# Side-chain edits in a nanobody designed against a terminase

The target was a terminase from Comamonadaceae.

Target sequence: MMNSPFMQHMARVSAEREAITSGGGPMSGSAYEMVLAQLYEHTQTLKAIQSVERKVEVKRGMLADYSAYLEGVLAADTGAADQVVTTLMVWHIDAASYDTALQLADYIVRHKLSLPDRFERNVATLLVEEFGEAALKGRMEPGEAGLILAKVAEMTDPLDAHDQARAKLYKAMGYALADRLQDAESDYKTLSLEQAQGAHALLTRALELHAQIGVKKDLERLERRVKELTPPDPST

Starting nanobody, numbered sequentially along its chain: EVQLVESGGGLVQTGDSLRLSCAASGSGSVFLSSAWFRQAPGKQRELVARVMIFGSIYYADFAKVRFTISRDTAKQTVYLQMSSLRPEDTAVYYCAVKIFGRLYWGQGTQVTVSS

Folding the sequences together gives this model.
Amino acid sequence: MMNSPFMQHMARVSAEREAITSGGGPMSGSAYEMVLAQLYEHTQTLKAIQSVERKVEVKRGMLADYSAYLEGVLAADTGAADQVVTTLMVWHIDAASYDTALQLADYIVRHKLSLPDRFERNVATLLVEEFGEAALKGRMEPGEAGLILAKVAEMTDPLDAHDQARAKLYKAMGYALADRLQDAESDYKTLSLEQAQGAHALLTRALELHAQIGVKKDLERLERRVKELTPPDPST
Amino acid sequence: EVQLVESGGGLVQTGDSLRLSCAASGSGSVFLSSAWFRQAPGKQRELVARVMIFGSIYYADFAKVRFTISRDTAKQTVYLQMSSLRPEDTAVYYCAVKIFGRLYWGQGTQVTVSS
Repeated sequence: MMNSPFMQHMARVSAEREAITSGGGPMSGSAYEMVLAQLYEHTQTLKAIQSVERKVEVKRGMLADYSAYLEGVLAADTGAADQVVTTLMVWHIDAASYDTALQLADYIVRHKLSLPDRFERNVATLLVEEFGEAALKGRMEPGEAGLILAKVAEMTDPLDAHDQARAKLYKAMGYALADRLQDAESDYKTLSLEQAQGAHALLTRALELHAQIGVKKDLERLERRVKELTPPDPST
Repeated sequence: EVQLVESGGGLVQTGDSLRLSCAASGSGSVFLSSAWFRQAPGKQRELVARVMIFGSIYYADFAKVRFTISRDTAKQTVYLQMSSLRPEDTAVYYCAVKIFGRLYWGQGTQVTVSS
């Protein structure tokens, strides 16, 4: 049974009203409880699935059921503690729905919401690791990856995250800047000075955070490219 | 360590132009974002313009038409070109850059626009 535009509108308005009423406290109300019950049922369905790849496919099919609720909560922007919002942020990342994932992440970070305990990571660590990994595995459109990753970096920069997880983000950003995400065998010979210097700095930082991140060959090639593009210093 | 030095401020007349520069000293690190802020006497510091590592630019509403932010990566320098200056633009202008979880500020340069 498909939700009508009227029912979607009412769900959106109810979620917004309940978020306003809840303020900065725990989310409450009949619309929230209904969506939370749906979240429980969907979580049970996902637990019955063994294949990670199939779990992601099923998860993607579930996202639309939450859209009106999420729109209402985001519009209110009150930061009520909300297990639906935090869980759906993770599900949108898993499903490669990055625009919505970033909207939810911005809300969660600005309001300092915590992830449910079952995710076993703080928000900052999850964000840098999952977005970084998604980019490195080719799940992002190459032309959009840099913008997505820059948004994640900006919102997580002041936050505490595991070094190895943050190293993945910086590696992914370095690869995005160096056009490496779409060309795994790049030798960097076409990069501008800005690209080569920026990628080198990002990959250097990733290596500092995680010695096993696997960028040493990239750094050697980038150093060569920078040297090619930089005139010798006449004062030395 | 990164140090930022602003220059190009001064006393000018309404309608004049100024170009502010912010030179970074230190290693050739990457700026995840570069920005100009301003603070008028008795007011809170407010964003003027920001440029992100992948090229996205944001301007505050008051700056969108009259100001241009740019950068020169080879010189490690961030610029703010200001035109059609007005007395309400009078403020100390600060450069700010973000590098790997750290935010660096310059000491500021005074811009004074007389009537």

Every structure described here, and every gain, loss or tie in binding, was computed rather than measured.

1. Carrying Ser29 to Thr, Leu32 to Tyr and Gly101 to Ser, the binder was predicted to attach less firmly than the starting design, which remained the running best. In CDR1, Thr29 lost a faint contact with target Ala201, while Tyr32 settled against target Ala153 and Met173. In CDR3, Ser101 rested on target Asp157 without the backbone hydrogen bond that glycine had made. Binder Val30 and Phe100 also left target Leu202, so the new packing may not have repaid these losses.

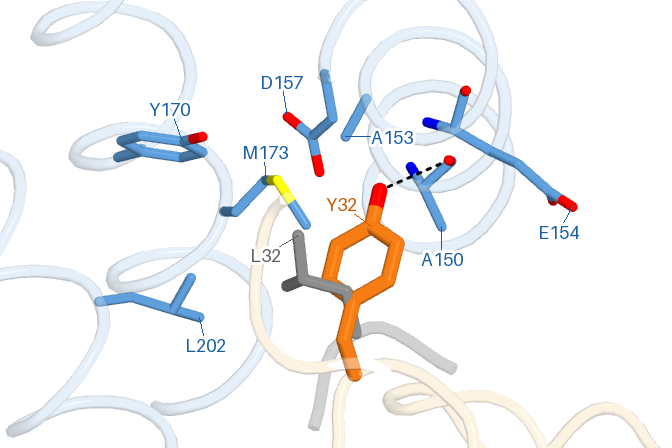
Leu32 to Tyr near target Ala153, Asp157, Met173 and Leu202, with the old side chain gray, the new one orange and target residues blue. Only one of the repeated predictions is pictured each time, with dashes for its possible hydrogen bonds; only those that persist from model to model count as bonds in the text.

2. In simulations of the complex, the variant with Phe54 to Ser and Ser56 to Leu, both in CDR2, was predicted to bind far less favorably than the running best. Phe54 had covered a nonpolar patch formed by target Gly146, Ala150, Met173, Ala176 and Leu177, whereas the small, polar serine only grazed Ala150. Leu56 gained packing against target Leu147, and binder Lys98 formed a salt bridge with target Asp157. Uncovering the patch probably outweighed both gains.

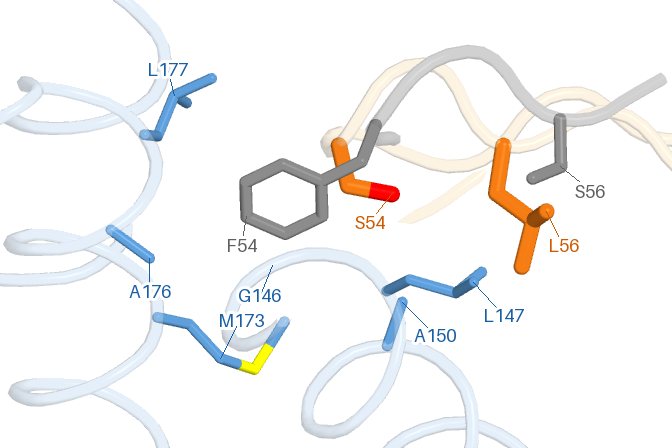
Phe54 to Ser and Ser56 to Leu beside target Gly146, Leu147, Ala150, Met173, Ala176 and Leu177.

3. Binding was examined for Leu32 to Ile, Arg50 to Asp and Phe100 to Met together, and the computed result was a large loss. No reliable binding geometry emerged, so the new contacts were unknown. In CDR2, Arg50 had formed a salt bridge with target Glu154, and in CDR3, Phe100 had lain against target Tyr170, Ala201, Leu202 and Arg205. The variant gave up both that positive charge and that ring, but the loss could not be assigned to either.

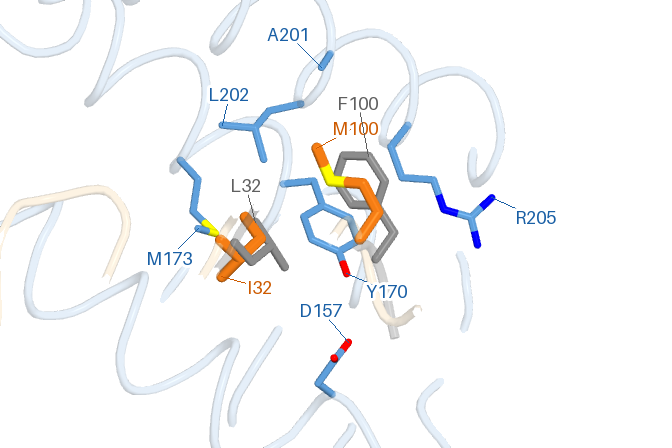
Phe100 to Met and Leu32 to Ile with target Asp157, Tyr170, Met173, Ala201, Leu202 and Arg205.

4. Under Phe54 to Arg alone, predicted affinity fell sharply. Again the binder could not be placed with confidence. Arginine's charged tip is costly to remove from water, and the nonpolar target surface around Met173 and Leu177 presumably offered little in return.

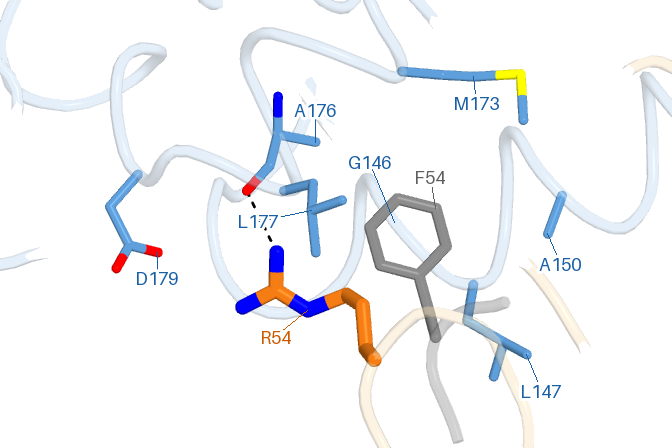
Phe54 to Arg near target Leu147, Ala150, Met173, Ala176, Leu177 and Asp179.

5. The variant with Lys98 to Arg, in CDR3, was modelled as a tighter binder and became the running best. Lysine had only brushed target Glu154 and Asp157, whereas arginine formed salt bridges with both and lay against Asp157. Its broad guanidinium group seemed well suited to spanning carboxylates a helical turn apart. Binder Ser33 also gained a hydrogen bond to target Glu154, and binder Met52 packed against target Ala150.

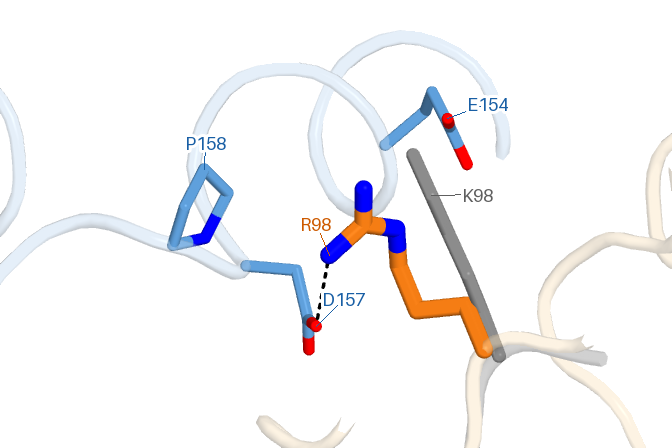
Lys98 to Arg beside target Glu154, Asp157 and Pro158.

6. Carrying Phe54 to Val, Phe100 to Val and Gly101 to Phe, the binder was expected to attach about as firmly as the running best, which was retained. The binder shifted on the target: Val54 left the nonpolar patch for target Gln195, and Val100 kept only target Ala201. Phe101 took over target Tyr170 and Arg205, while binder Leu32 replaced Val30 against target Gly198 and Leu202. The relocated ring and rearranged packing may have compensated for the smaller side chains.

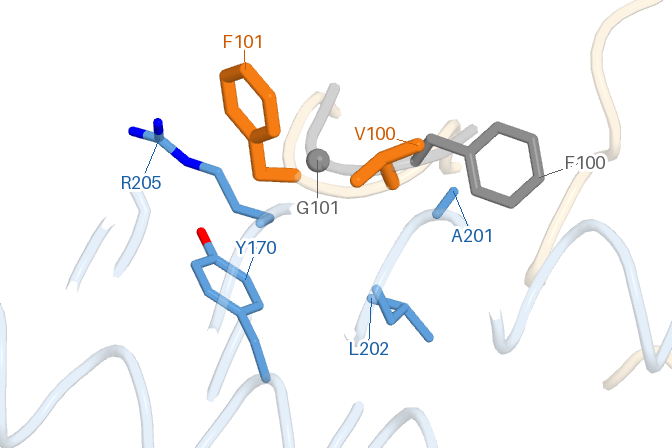
Phe100 to Val and Gly101 to Phe near target Tyr170, Ala201, Leu202 and Arg205, with the old binder laid onto the new pose.

7. In simulations, the variant with Ser34 to Met in CDR1 and Ile53 to Leu in CDR2 was predicted to bind more favorably, and both edits were carried forward. Position 34 made no lasting target contact before or after. Ile53 had packed against target Leu202, whereas leucine only skimmed it, along with Ala150 and Met173. Binder Phe54 gained packing with target Leu147, and binder Arg98 with target Glu154, although framework Thr73 lost a hydrogen bond to target Glu194. The edited residues' own contacts did not explain the gain, which may have come from repositioning their neighbors.

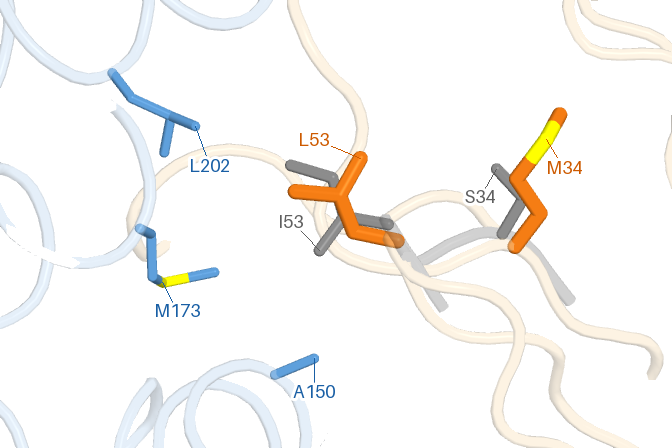
Ile53 to Leu and Ser34 to Met, shown with target Ala150, Met173 and Leu202.

8. When binding was examined for Arg98 to Lys, the prediction was a loss relative to the running best. Lysine kept the salt bridge to target Glu154 but merely rested against Asp157, and binder Met52 lost contact with target Lys151. Since the charge was unchanged, arginine's advantage probably lay in its reach and shape.

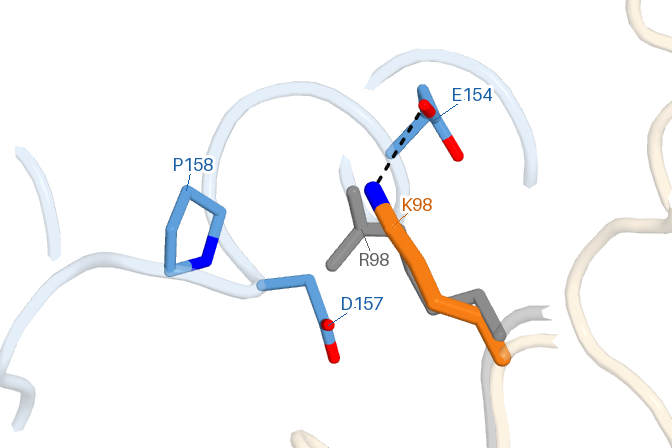
Arg98 to Lys beside target Glu154, Asp157 and Pro158.

9. Under Arg98 to His, computed affinity dropped steeply. Histidine touched target Asp157 and made a hydrogen bond to it, but the salt bridges and the contact with target Glu154 disappeared. A shorter, largely uncharged side chain appeared to be a poor match for this acidic pair.

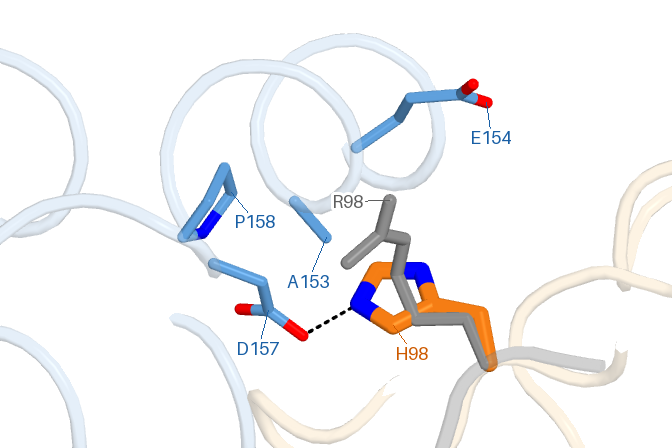
Arg98 to His near target Ala153, Glu154, Asp157 and Pro158.

10. The variant with Arg50 to Asp, Ser56 to Ala and Gly101 to Arg was modelled as roughly on par with the running best and was not adopted. Asp50 replaced a salt bridge with a like charge near target Glu154, which also lost its hydrogen bond from binder Ser33. Ala56 packed against target Lys151. Arg101 made hydrogen bonds to the backbone of target Asp157 and Leu159 and lay against Asp157 and Arg166, despite sharing the latter's charge. Gains and losses may have cancelled, and the Arg50 salt bridge was evidently dispensable in this combination.

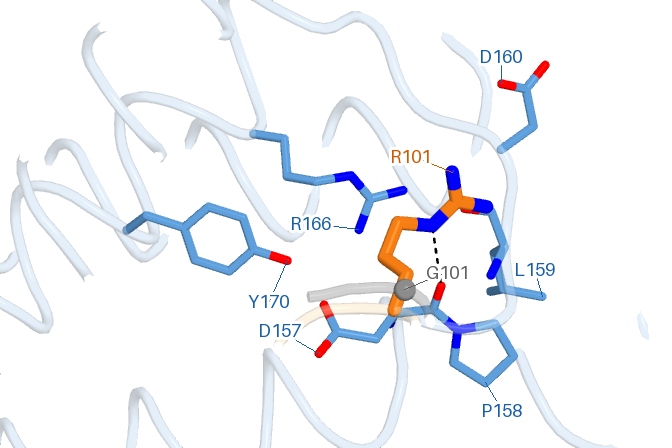
Gly101 to Arg near target Asp157, Pro158, Leu159, Asp160 and Arg166.

11. Carrying Leu32 to Phe, Phe54 to Tyr and Gly101 to Glu, the binder was predicted to attach much less firmly. Phe32 found no stable contact, while Tyr54 stayed on the patch and added hydrogen bonds to the backbone of target Met173 and Leu177. Glu101 traded the backbone hydrogen bond to target Asp157 for packing there and a salt bridge with target Arg205. Binder Val30, Ser33 and Met52 lost contacts with target Leu202, Glu154 and Lys151, respectively. The new polar bonds may not have covered these losses and the cost of shedding water.

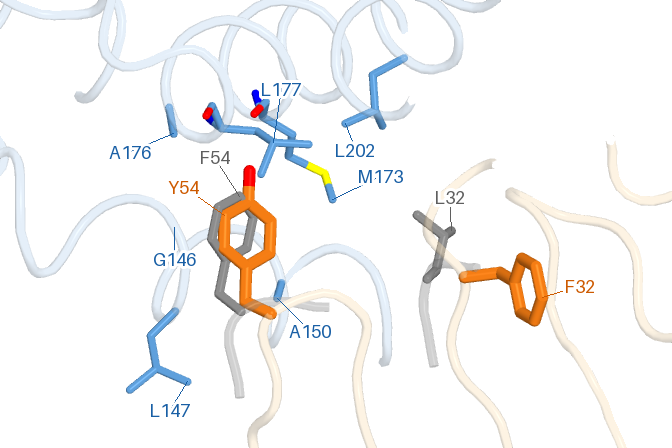
Phe54 to Tyr and Leu32 to Phe with target Ala150, Met173, Ala176, Leu177 and Leu202.

12. In simulations, the Arg98 to Asn variant was predicted to bind less favorably than the running best. The short, neutral amide made a hydrogen bond to target Asp157 but could form no salt bridges. Binder Ser33 and Gly101 lost their hydrogen bonds and Met52 left target Lys151, suggesting that arginine had steadied its surroundings. The contacts did not explain why histidine had fared worse still.

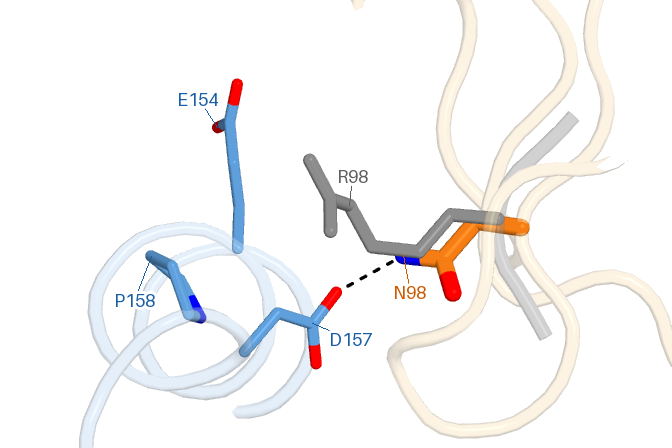
Arg98 to Asn beside target Glu154, Asp157 and Pro158.

13. For Met52 to His, in CDR2, the examination of binding gave a predicted loss. Methionine had lain along target Ala150, Lys151 and Glu154, and histidine kept all but Lys151. The rigid, polar ring probably fitted the hydrocarbon portions of these residues less well than an aliphatic chain.

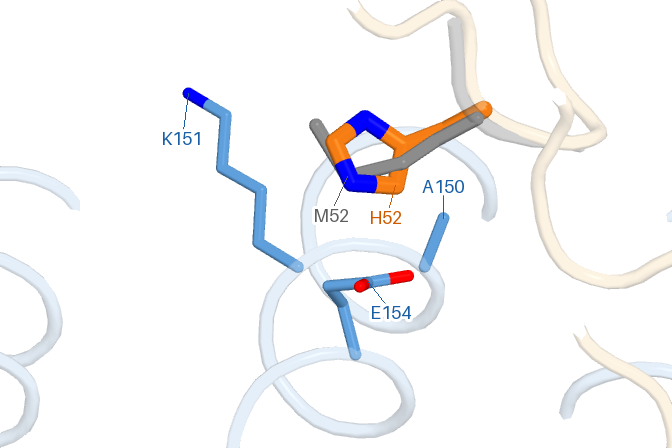
Met52 to His against target Ala150, Lys151 and Glu154.

14. Under Met52 to Leu, Ser56 to Asn and Tyr58 to Glu, all in CDR2, predicted affinity rose, and this variant became the running best. Leu52 preserved methionine's contacts. Where serine had made only glancing contact, Asn56 packed against target Leu147 and formed a hydrogen bond to its backbone. Position 58 had no steady target partner in either form, and binder Phe54 gained target Ala150. The new hydrogen bond was a plausible contributor, although no edit was tested alone.

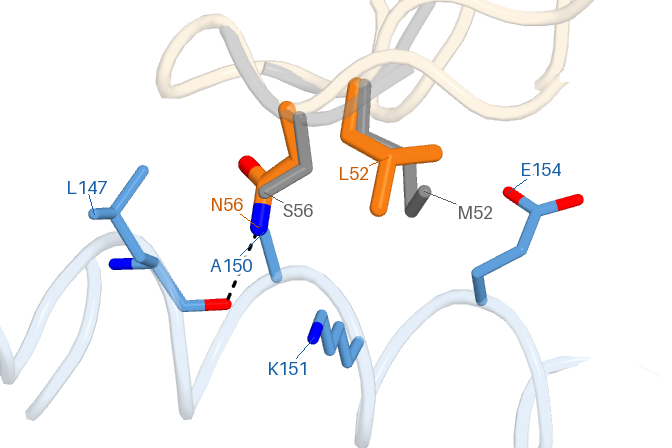
Met52 to Leu and Ser56 to Asn near target Leu147, Ala150, Lys151 and Glu154.

15. With Leu32 to Glu and Leu52 to Lys, the binder was modelled as far looser than the running best. Glu32 replaced light contacts on a largely nonpolar surface with a negative charge close to target Asp157. Lys52 lost target Lys151 and formed no salt bridge with Glu154. Binder Phe54 left target Ala150, and the Gly101 backbone hydrogen bond disappeared. Repulsion and the partial burial of charges were likely causes.

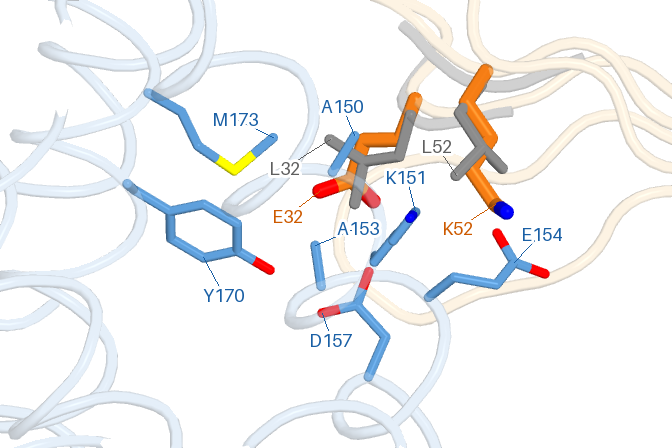
Leu52 to Lys and Leu32 to Glu with target Ala150, Lys151, Glu154, Asp157 and Met173.

16. Carrying Leu52 to Arg, Asn56 to Gln and Arg98 to Lys, the binder was expected to attach much less firmly. Arg52 gained a salt bridge with target Glu154 but lost Lys151, while Gln56 reproduced asparagine's contacts. Lys98 held target Glu154 but not Asp157, and binder Phe54 and Phe100 lost target Ala150 and Ala201, respectively. Lysine at 98 had already been unfavorable alone, and a charge at 52 may have deepened the loss.

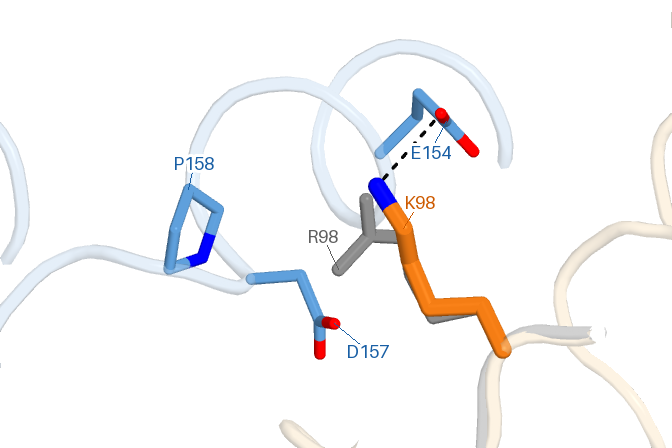
Arg98 to Lys near target Glu154, Asp157 and Pro158.

The best design overall was variant 14, which combined Ser34 to Met, Met52 to Leu, Ile53 to Leu, Ser56 to Asn, Tyr58 to Glu and Lys98 to Arg. It was predicted to bind far better than the starting nanobody, with a confidently modelled interface.

Final sequence: EVQLVESGGGLVQTGDSLRLSCAASGSGSVFLSMAWFRQAPGKQRELVARVLLFGNIEYADFAKVRFTISRDTAKQTVYLQMSSLRPEDTAVYYCAVRIFGRLYWGQGTQVTVSS

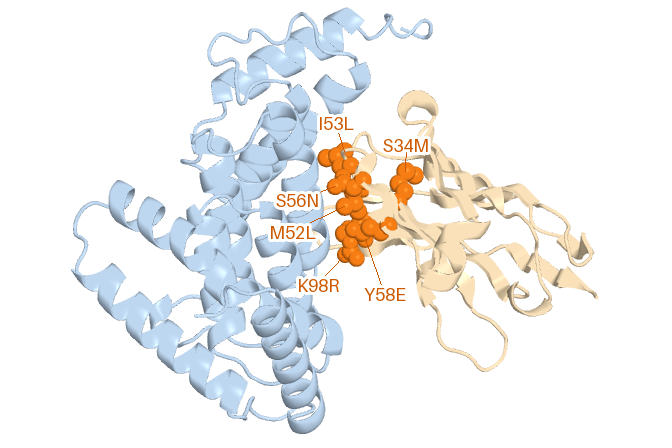
The whole final complex, with the target pale blue, the binder pale orange and side chains that differ from the start as orange spheres.

The predictions favored a binder that paired with the target's acidic residues and covered the nonpolar surfaces beside them. The clearest preference was for arginine at binder position 98, spanning target Glu154 and Asp157; lysine, asparagine and histidine all fell short. Binder Ser33, Arg50 and the backbone of Gly101 added polar bonds at the same site, although the last two could be exchanged in some combinations.

For packing, the models favored binder Phe54 on the target patch around Met173 and Leu177, and binder Phe100 against target Tyr170, Ala201, Leu202 and Arg205, with binder Val30 nearby. These rings were replaced without a predicted loss only when the binder shifted and gained a ring at 101. Position 52 suited leucine or methionine, and an amide at 56 could reach the backbone of target Leu147. The predictions argued against arginine at 54 and histidine at 52. Less certainly, because the edits came in groups, they also disfavored serine or tyrosine at 54, a positive charge at 52, and an acidic or aromatic replacement for Leu32.